Minibinder mutations against a MerR family transcriptional regulator

The target is a MerR family transcriptional regulator from Streptomyces; the sequence shown may be one domain of it.

Target sequence: MRIGELSQRTGVSARLLRYYEQQGLLGSERDGNGYRRYSMTAVERVHRIRELLDAGMTTEVIRTLLPCAQGGPGLLSCSRSVQVLDDQLARVEEQMAELERKKEALARLELRPA
Starting binder, 65 residues: MSKRERRKARYREGYEEMKQVFRAQPGLSMRQLFKEFKLLMKGDEEDDDEEEMLATFLEAAAEAQ

Folding the sequences together gives this model.
Amino acid sequence: MRIGELSQRTGVSARLLRYYEQQGLLGSERDGNGYRRYSMTAVERVHRIRELLDAGMTTEVIRTLLPCAQGGPGLLSCSRSVQVLDDQLARVEEQMAELERKKEALARLELRPA
Amino acid sequence: MSKRERRKARYREGYEEMKQVFRAQPGLSMRQLFKEFKLLMKGDEEDDDEEEMLATFLEAAAEAQ
Repeated sequence: MRIGELSQRTGVSARLLRYYEQQGLLGSERDGNGYRRYSMTAVERVHRIRELLDAGMTTEVIRTLLPCAQGGPGLLSCSRSVQVLDDQLARVEEQMAELERKKEALARLELRPA
Repeated sequence: MSKRERRKARYREGYEEMKQVFRAQPGLSMRQLFKEFKLLMKGDEEDDDEEEMLATFLEAAAEAQ
């Protein structure tokens, strides 16, 4: 399919799809007119890329994980996937703890009646 | 609408898309974000203007503060 159809099927702009290709996350071929063409598996690949971005992973990290993301939703339980997920979870837990500290600090501030 | 106005509108749209891509990565520096913004806009149209890209990026970032 051409980039316009992939964009329509995934809800991701053509600009962003080209960016994914630049980052090595998405593959395409050129047709006889020089237009990009994508296989039907590209739709699932784009959904997986978005899933991993929403989890807070960089495009560089996602590129290293994509071999473990084949064959269905989620990640295969390889050593790379386990390490990356553990690191990402630790980062998220640290961010949550920081937000909790800020919440507690705000709660301790006294509000004076006007 | 002029070529300049269309180009600025494209850059603004791309900034919002970049912000969505990196919304879960709040620790990126402004320098790193602009690098990614340039990569995102690369090849979008043939009439790119890096000086205008930077100006639009900085304007959008200032509005978020």

The structures and rankings below are all computed predictions; no binding has been measured in an assay.

1. Q: The starting design is the first incumbent, the best design so far. In one of its loops, binder D44 forms salt bridges with target R15 and R18. The mutation is D44L. How does it rank?
A: The variant ranks lower than the incumbent, which stays unchanged. The model settles on no dependable placement for L44, so its contacts can't be read. A likely reason is charge: leucine has none, and so cannot pair with two arginines.

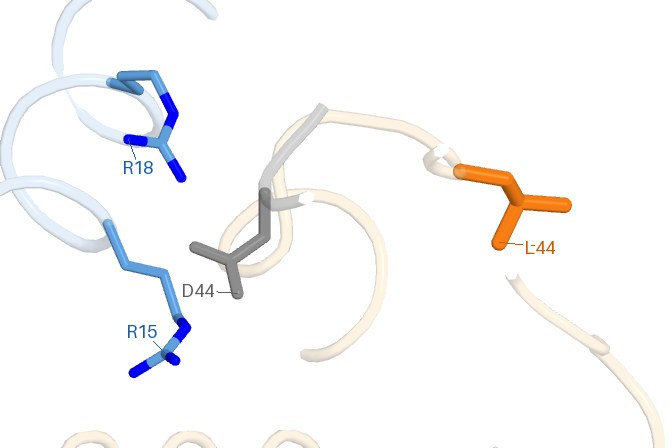
Close-up of the binder mutation D44L, laid onto the earlier design's pose, with the old side chain in gray, the new one in orange and target residues R15 and R18 in blue. Here and below, any dashes link polar atoms that lie close in one sampled model; only those that persist from model to model count as bonds in the text.

2. Q: Two mutations come together, G14L and D44H. Binder G14, in helix 1, only grazes target R15, while D44 holds its salt bridges with R15 and R18. What does the pair do?
A: The pair is predicted to be badly damaging, and the incumbent stays. Neither new side chain is placed reliably. Histidine lacks aspartate's negative charge, which may contribute, but the trial cannot divide the blame between positions 14 and 44.

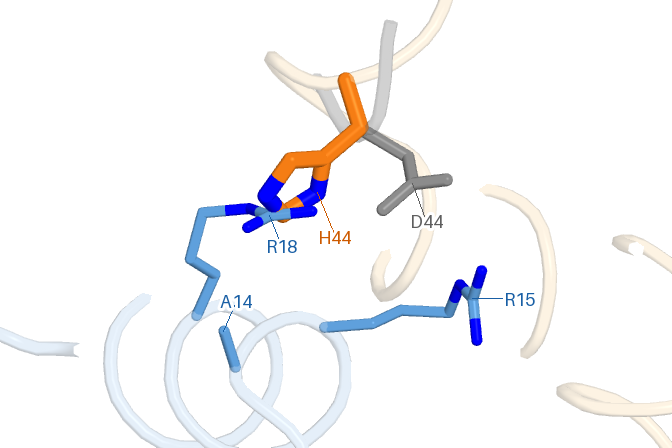
Close-up of the binder mutation D44H, laid onto the earlier design's pose, with target residues A14, R15 and R18 drawn.

3. Q: Binder E17, in helix 1, hydrogen-bonds to S13 in a target loop and forms a salt bridge with R15. The mutation is E17Y. Does tyrosine serve here?
A: By a wide margin, this variant is predicted to bind more weakly, so E17 stays. No trustworthy pose emerges for Y17. Tyrosine is bulkier and uncharged, so it probably cannot replace the salt bridge with R15.

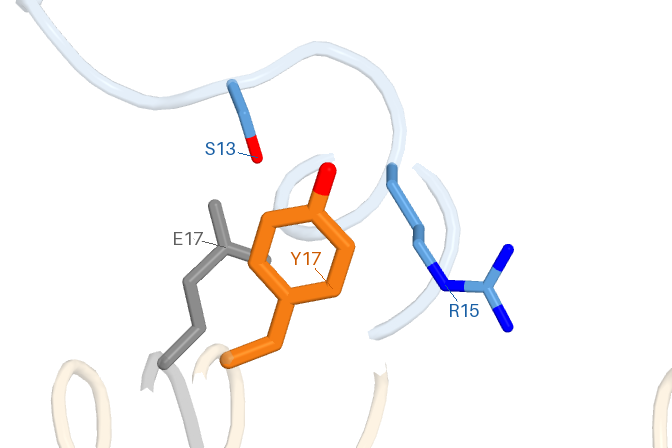
Close-up of the binder mutation E17Y, with target residues S13 and R15 drawn.

4. Q: The same binder residue, E17, still touches S13 and R15. Now the mutation is E17D, which keeps the acid but shortens the side chain. Where does it rank?
A: It ranks higher, and D17 joins the incumbent. D17 keeps both the hydrogen bond to S13 and the salt bridge with R15. Nearby, binder Q20 now packs against L16, and V21 trades L16 and L53 for Y19, while L39 loses its packing on Y19. The shorter acid may simply suit the space better, though the contacts alone don't prove it.

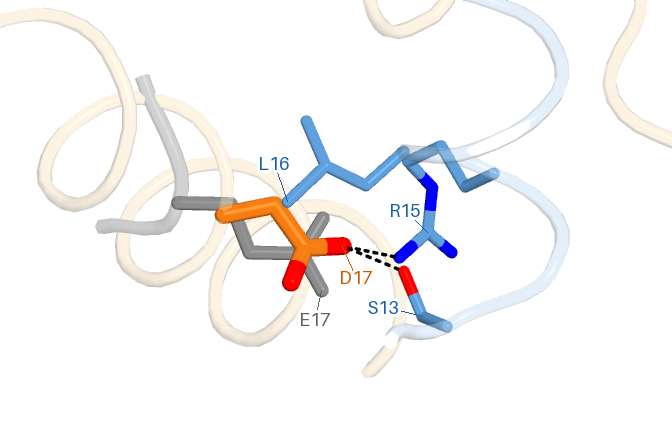
Close-up of the binder mutation E17D, with target residues S13, R15 and L16 drawn.

5. Q: Binder L39, in helix 2, makes only slight contact with target Y19 and Q22. The mutation is L39F, which brings in a larger, aromatic side chain. What follows?
A: The ranking is level with the incumbent's, so the mutation is predicted to be tolerated but is not carried forward. F39 packs against both Y19 and Q22, yet binder E36 loses its hydrogen bond to Y19. The gain and the loss may offset each other.

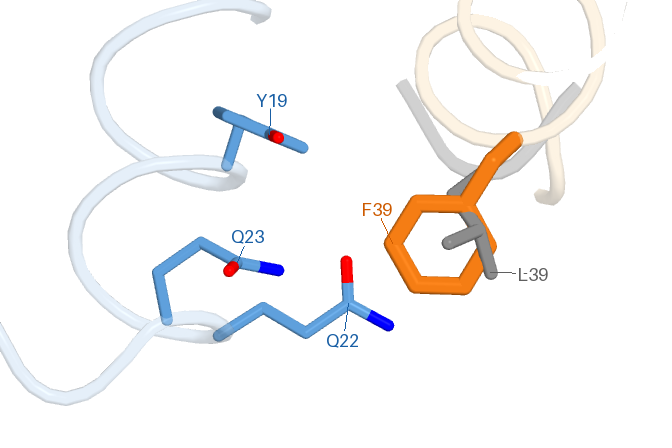
Close-up of the binder mutation L39F, with target residues Y19, Q22 and Q23 drawn.

6. Q: In the loop after helix 1, binder Q25 packs against target T58. The mutation is Q25L, replacing a polar side chain with a greasy one of similar size. Is the swap felt?
A: Hardly: predicted binding is about the same, and the incumbent keeps Q25. L25 still packs on T58. Elsewhere, binder M18 gains packing on Y19, and Q20 bonds to the backbone of R50 and packs on L53, but Q20 leaves L16 and binder R23 loses its salt bridge with D54. These shifts may roughly cancel.

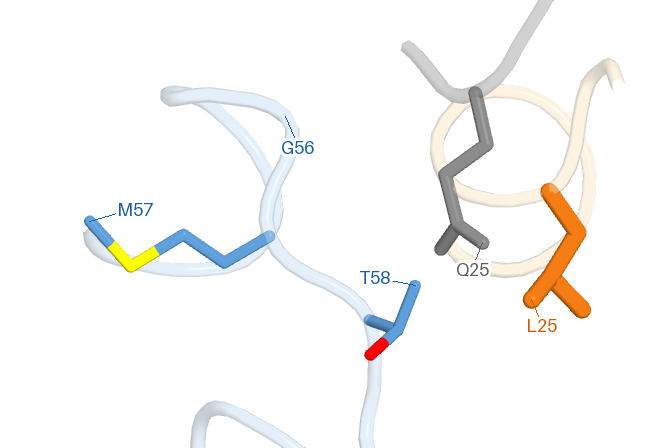
Close-up of the binder mutation Q25L, with target residues G56, M57 and T58 drawn.

7. Q: Two mutations arrive together, L39I and E45G. Binder L39 lightly touches target Y19 and Q22; E45, in a loop, has no steady contact with the target. How does the double variant fare?
A: It is predicted to bind more tightly, and both I39 and G45 enter the incumbent. I39 packs on Y19, G45 still touches nothing steadily, and the backbone of neighboring binder G43 gains a hydrogen bond to R18. Better packing by isoleucine may help, but the two mutations were never separated, so neither can claim the gain.

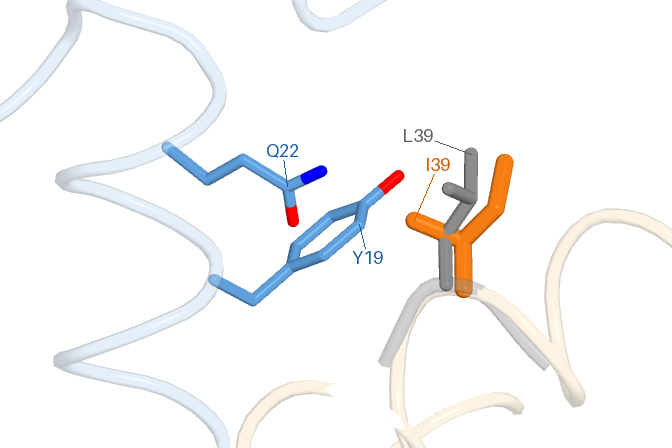
Close-up of the binder mutation L39I, with target residues Y19 and Q22 drawn.

8. Q: Binder D17 bonds to target S13, forms a salt bridge with R15, and packs on R15 and L16. The mutation D17E restores the longer acid in the present incumbent. What is the result?
A: The variant is predicted to impair binding, and D17 stays. E17 repeats every one of D17's contacts, while binder V21 gains packing on L16 and A24 on D54. The listed contacts therefore don't explain the drop; the extra length of glutamate is a possible cause.

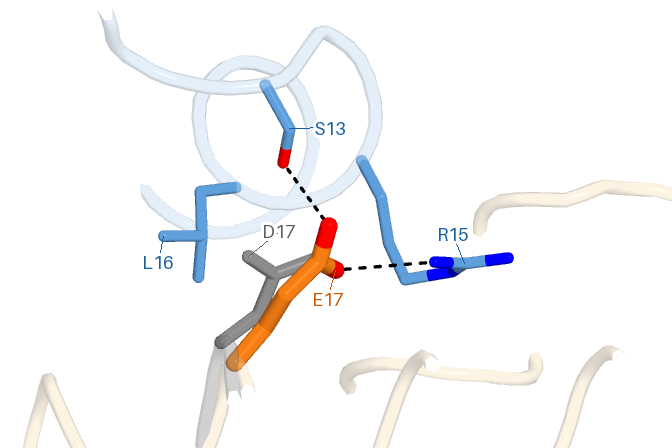
Close-up of the binder mutation D17E, with target residues S13, R15 and L16 drawn.

9. Q: Binder E36, in helix 2, hydrogen-bonds to target Y19. The mutation E36G removes the side chain altogether. How does the design rank without it?
A: Lower than the incumbent, which keeps E36. G36 has no steady contact with the target. Glycine has no side chain to bond to Y19, and that loss probably accounts for at least part of the decline.

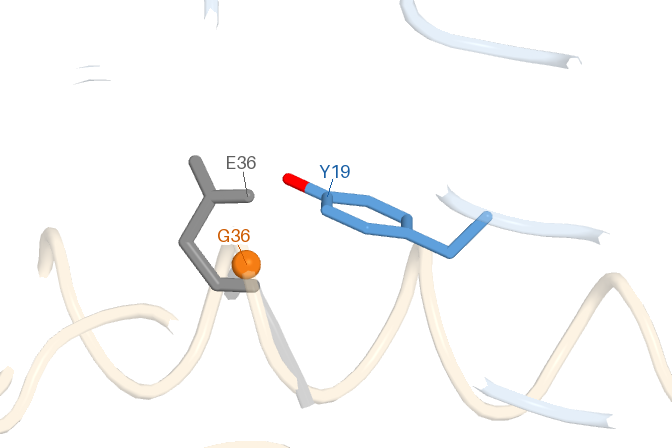
Close-up of the binder mutation E36G, with target residue Y19 drawn.

10. Q: Binder Q25 packs on target T58. With Q25N, the side chain keeps its amide but becomes shorter. Does length matter here?
A: Not noticeably. The mutation is predicted to be tolerated, with a ranking about equal to the incumbent's, and Q25 stays. N25 also packs on T58, and binder D44 adds packing on R15. Similar chemistry and the same main contact fit the flat outcome.

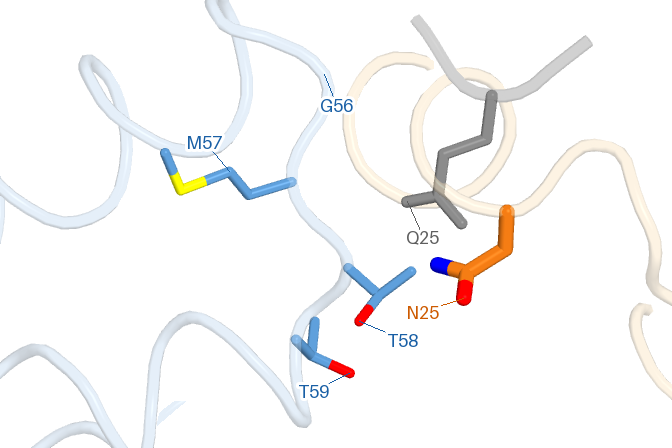
Close-up of the binder mutation Q25N, with target residues G56, M57, T58 and T59 drawn.

11. Q: At the same loop position, Q25 still packs on target T58. The mutation is Q25H, giving a ring that is both flat and polar. What does it do?
A: It is predicted to be advantageous, and H25 joins D17, I39 and G45 in the incumbent. H25 packs on T58 and T59 and hydrogen-bonds to both the side chain and the backbone of T59. Binder Q20 also packs on R50 and D44 on R15, though the G43 backbone loses its bond to R18. The new polar contacts with T59 are the likeliest reason.

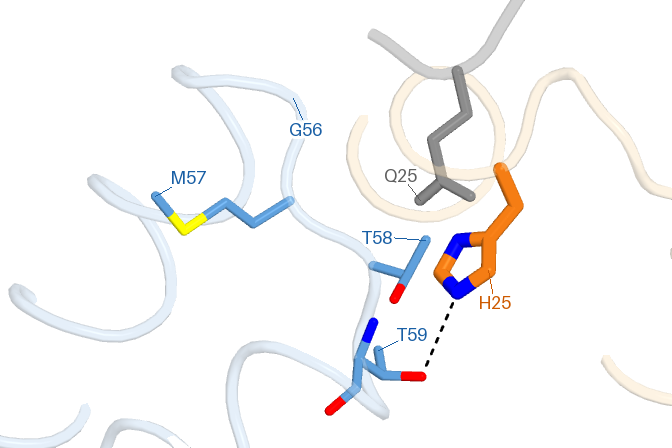
Close-up of the binder mutation Q25H, with target residues G56, M57, T58 and T59 drawn.

12. Q: The mutations E13Q and L54Y are made together. Binder E13, in helix 1, forms a salt bridge with target R15; L54, in helix 3, has no steady target contact. Where does the pair land?
A: Below the incumbent, which is kept. Q13 makes only faint contact with R15, and Y54 reaches nothing steadily. H25 loses its hydrogen bonds to T59 and Q20 its packing on R50, while the G43 backbone regains its bond to R18. Glutamine's missing charge probably matters, but the share owed to L54Y is unknown.

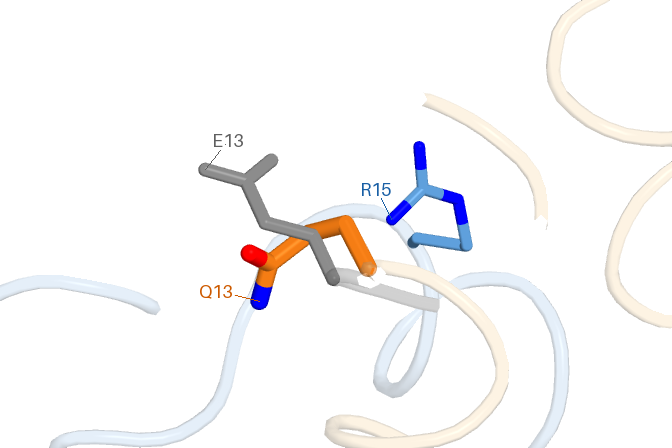
Close-up of the binder mutation E13Q, with target residue R15 drawn.

13. Q: Binder E36 hydrogen-bonds to target Y19. The mutation is E36H, which exchanges an acid for a polar ring. Can histidine take over?
A: It seems so: the variant ranks about level with the incumbent, which nevertheless keeps E36. H36 also hydrogen-bonds to Y19. This suggests that a polar side chain able to make that bond matters more here than a negative charge.

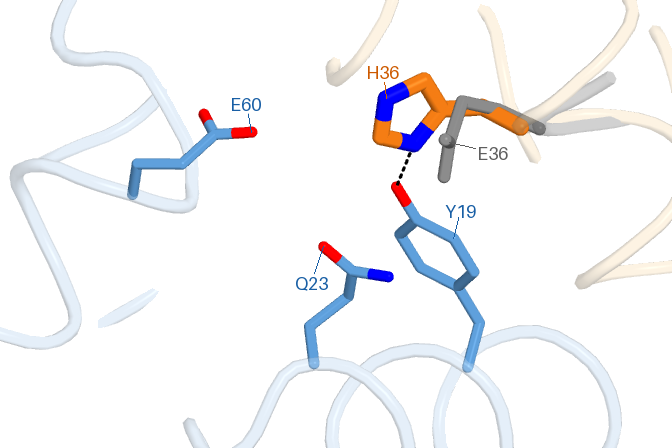
Close-up of the binder mutation E36H, with target residues Y19, Q23 and E60 drawn.

14. Q: D17E is tried again, now in an incumbent that carries H25. Binder D17 hydrogen-bonds to target S13 and forms a salt bridge with R15. Does the new background change the answer?
A: No, glutamate is again predicted to bind more weakly, and D17 remains. E17 keeps both polar contacts and even packs on S13 and R15. As before, the contacts don't show why; the longer side chain may fit less comfortably.

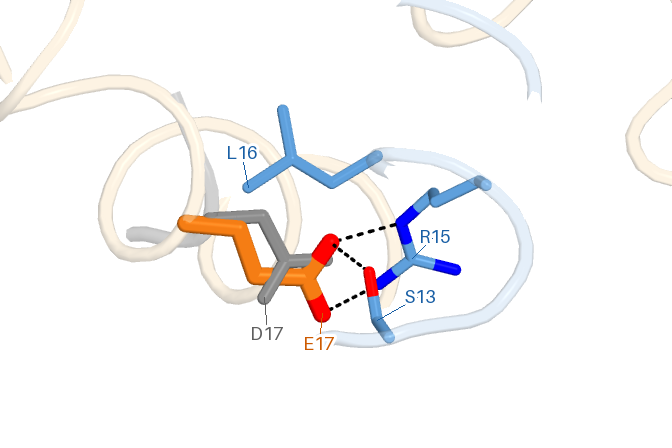
Close-up of the binder mutation D17E in the later incumbent, with target residues S13, R15 and L16 drawn.

15. Q: Two neighbors in helix 1 change together, Q20K and V21I. Binder Q20 hydrogen-bonds to target R50, through both its side chain and its backbone, and to D54, and packs on R50 and L53. Binder V21 packs on Y19. What is the combined effect?
A: The double variant ranks far lower, and the incumbent stands. K20 merely grazes L16 and L53, whereas I21 packs on L16 and Y19. Binder H25 also loses its side-chain bond to T59. Lysine's positive charge is probably unwelcome beside R50, but the pair leaves V21I's own effect open.

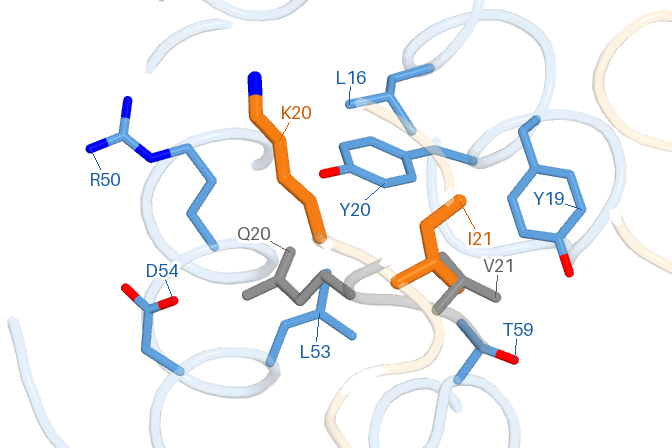
Close-up of the binder mutations V21I and Q20K, with target residues L16, Y19, Y20, R50, L53, D54 and T59 drawn.

16. Q: D17Q and E36K are introduced together. Binder D17 contacts target S13 and R15 by hydrogen bond and salt bridge, and E36 hydrogen-bonds to Y19. How does the variant compare?
A: Binding is predicted to be much weaker, so neither mutation is carried forward. Q17 keeps the bond to S13 but not the salt bridge with R15; K36 gives up Y19 for a salt bridge with target E60. Losing the acid opposite R15 is a plausible cause, though the two changes cannot be told apart.

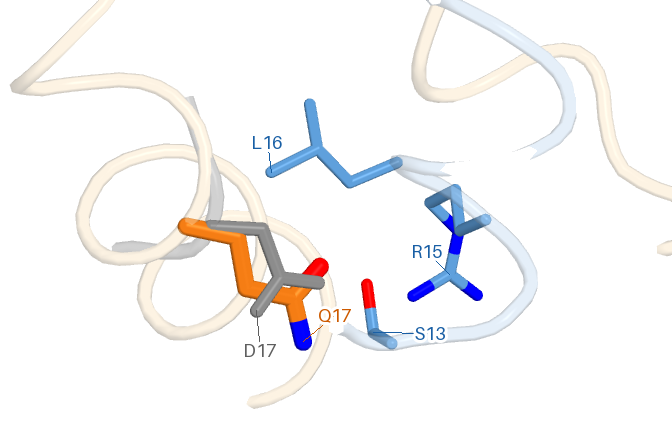
Close-up of the binder mutation D17Q, with target residues S13, R15 and L16 drawn.

17. Q: Binder I39, in helix 2, packs on target Y19 and Q22. The mutation is I39F. Does the aromatic ring suit the present incumbent?
A: It is predicted to be severely damaging, and I39 stays. The model finds no dependable position for F39. The larger ring may no longer fit, even though phenylalanine ranked level with leucine here in an earlier background.

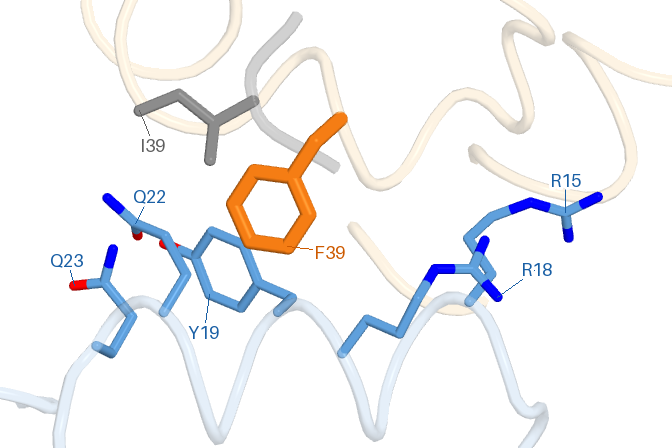
Close-up of the binder mutation I39F, laid onto the earlier design's pose, with target residues R15, R18, Y19, Q22 and Q23 drawn.

18. Q: Binder A55, in helix 3, has no steady contact with the target. The mutation A55E adds size and a negative charge. What happens?
A: The variant ranks lower, and A55 is retained. E55 does not touch the target steadily either, so the contacts offer no explanation.

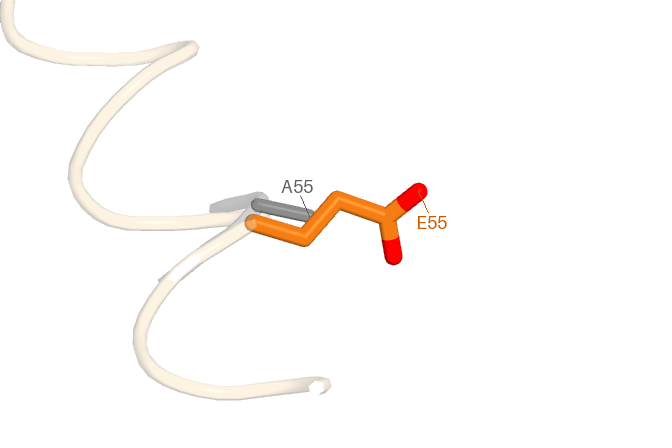
Close-up of the binder mutation A55E, with no target residue close enough to be drawn.

The overall best is the incumbent from trial 11, which carries E17D, L39I, E45G and Q25H. It ranks far higher than the starting design.

Final binder: MSKRERRKARYREGYEDMKQVFRAHPGLSMRQLFKEFKILMKGDGEDDDEEEMLATFLEAAAEAQ

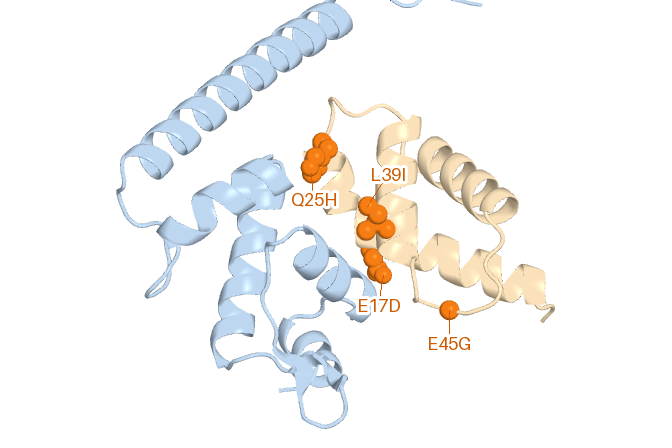
The whole final complex, with the target in pale blue, the binder in pale orange, and the side chains that differ from the start as orange spheres.

What does this target want from a binder? Above all, the predictions favor negative charge facing target R15 and R18. Binder position 17 prefers aspartate: glutamate ranks lower in both backgrounds tried, tyrosine far lower, and glutamine far lower in a paired trial. Position 44 also favors aspartate, since leucine alone ranks lower and histidine fails alongside G14L. Glutamate at 13 looks useful, though its only replacement came with L54Y.

Around target Y19, position 36 needs a side chain that can hydrogen-bond. Glutamate and histidine rank alike, glycine falls behind, and lysine was tried only beside D17Q. Position 39 favors compact isoleucine, although its gain came with E45G; phenylalanine matches leucine but falls far short of isoleucine. The greasy contacts of M18, V21, L40 and M41 complete this patch, but no trial isolates any of them.

At the T58 and T59 end, histidine is the favored residue at position 25, while glutamine, asparagine and leucine rank about equally below it. Polar, uncharged Q20 suits R50 and D54; lysine there looks unwise, with the caution that V21I came with it. The predictions advise against removing acids near the arginines, putting positive charge beside R50, or forcing bulk into positions 17 and 39. Nor is a residue without target contacts automatically free to change, as A55E shows.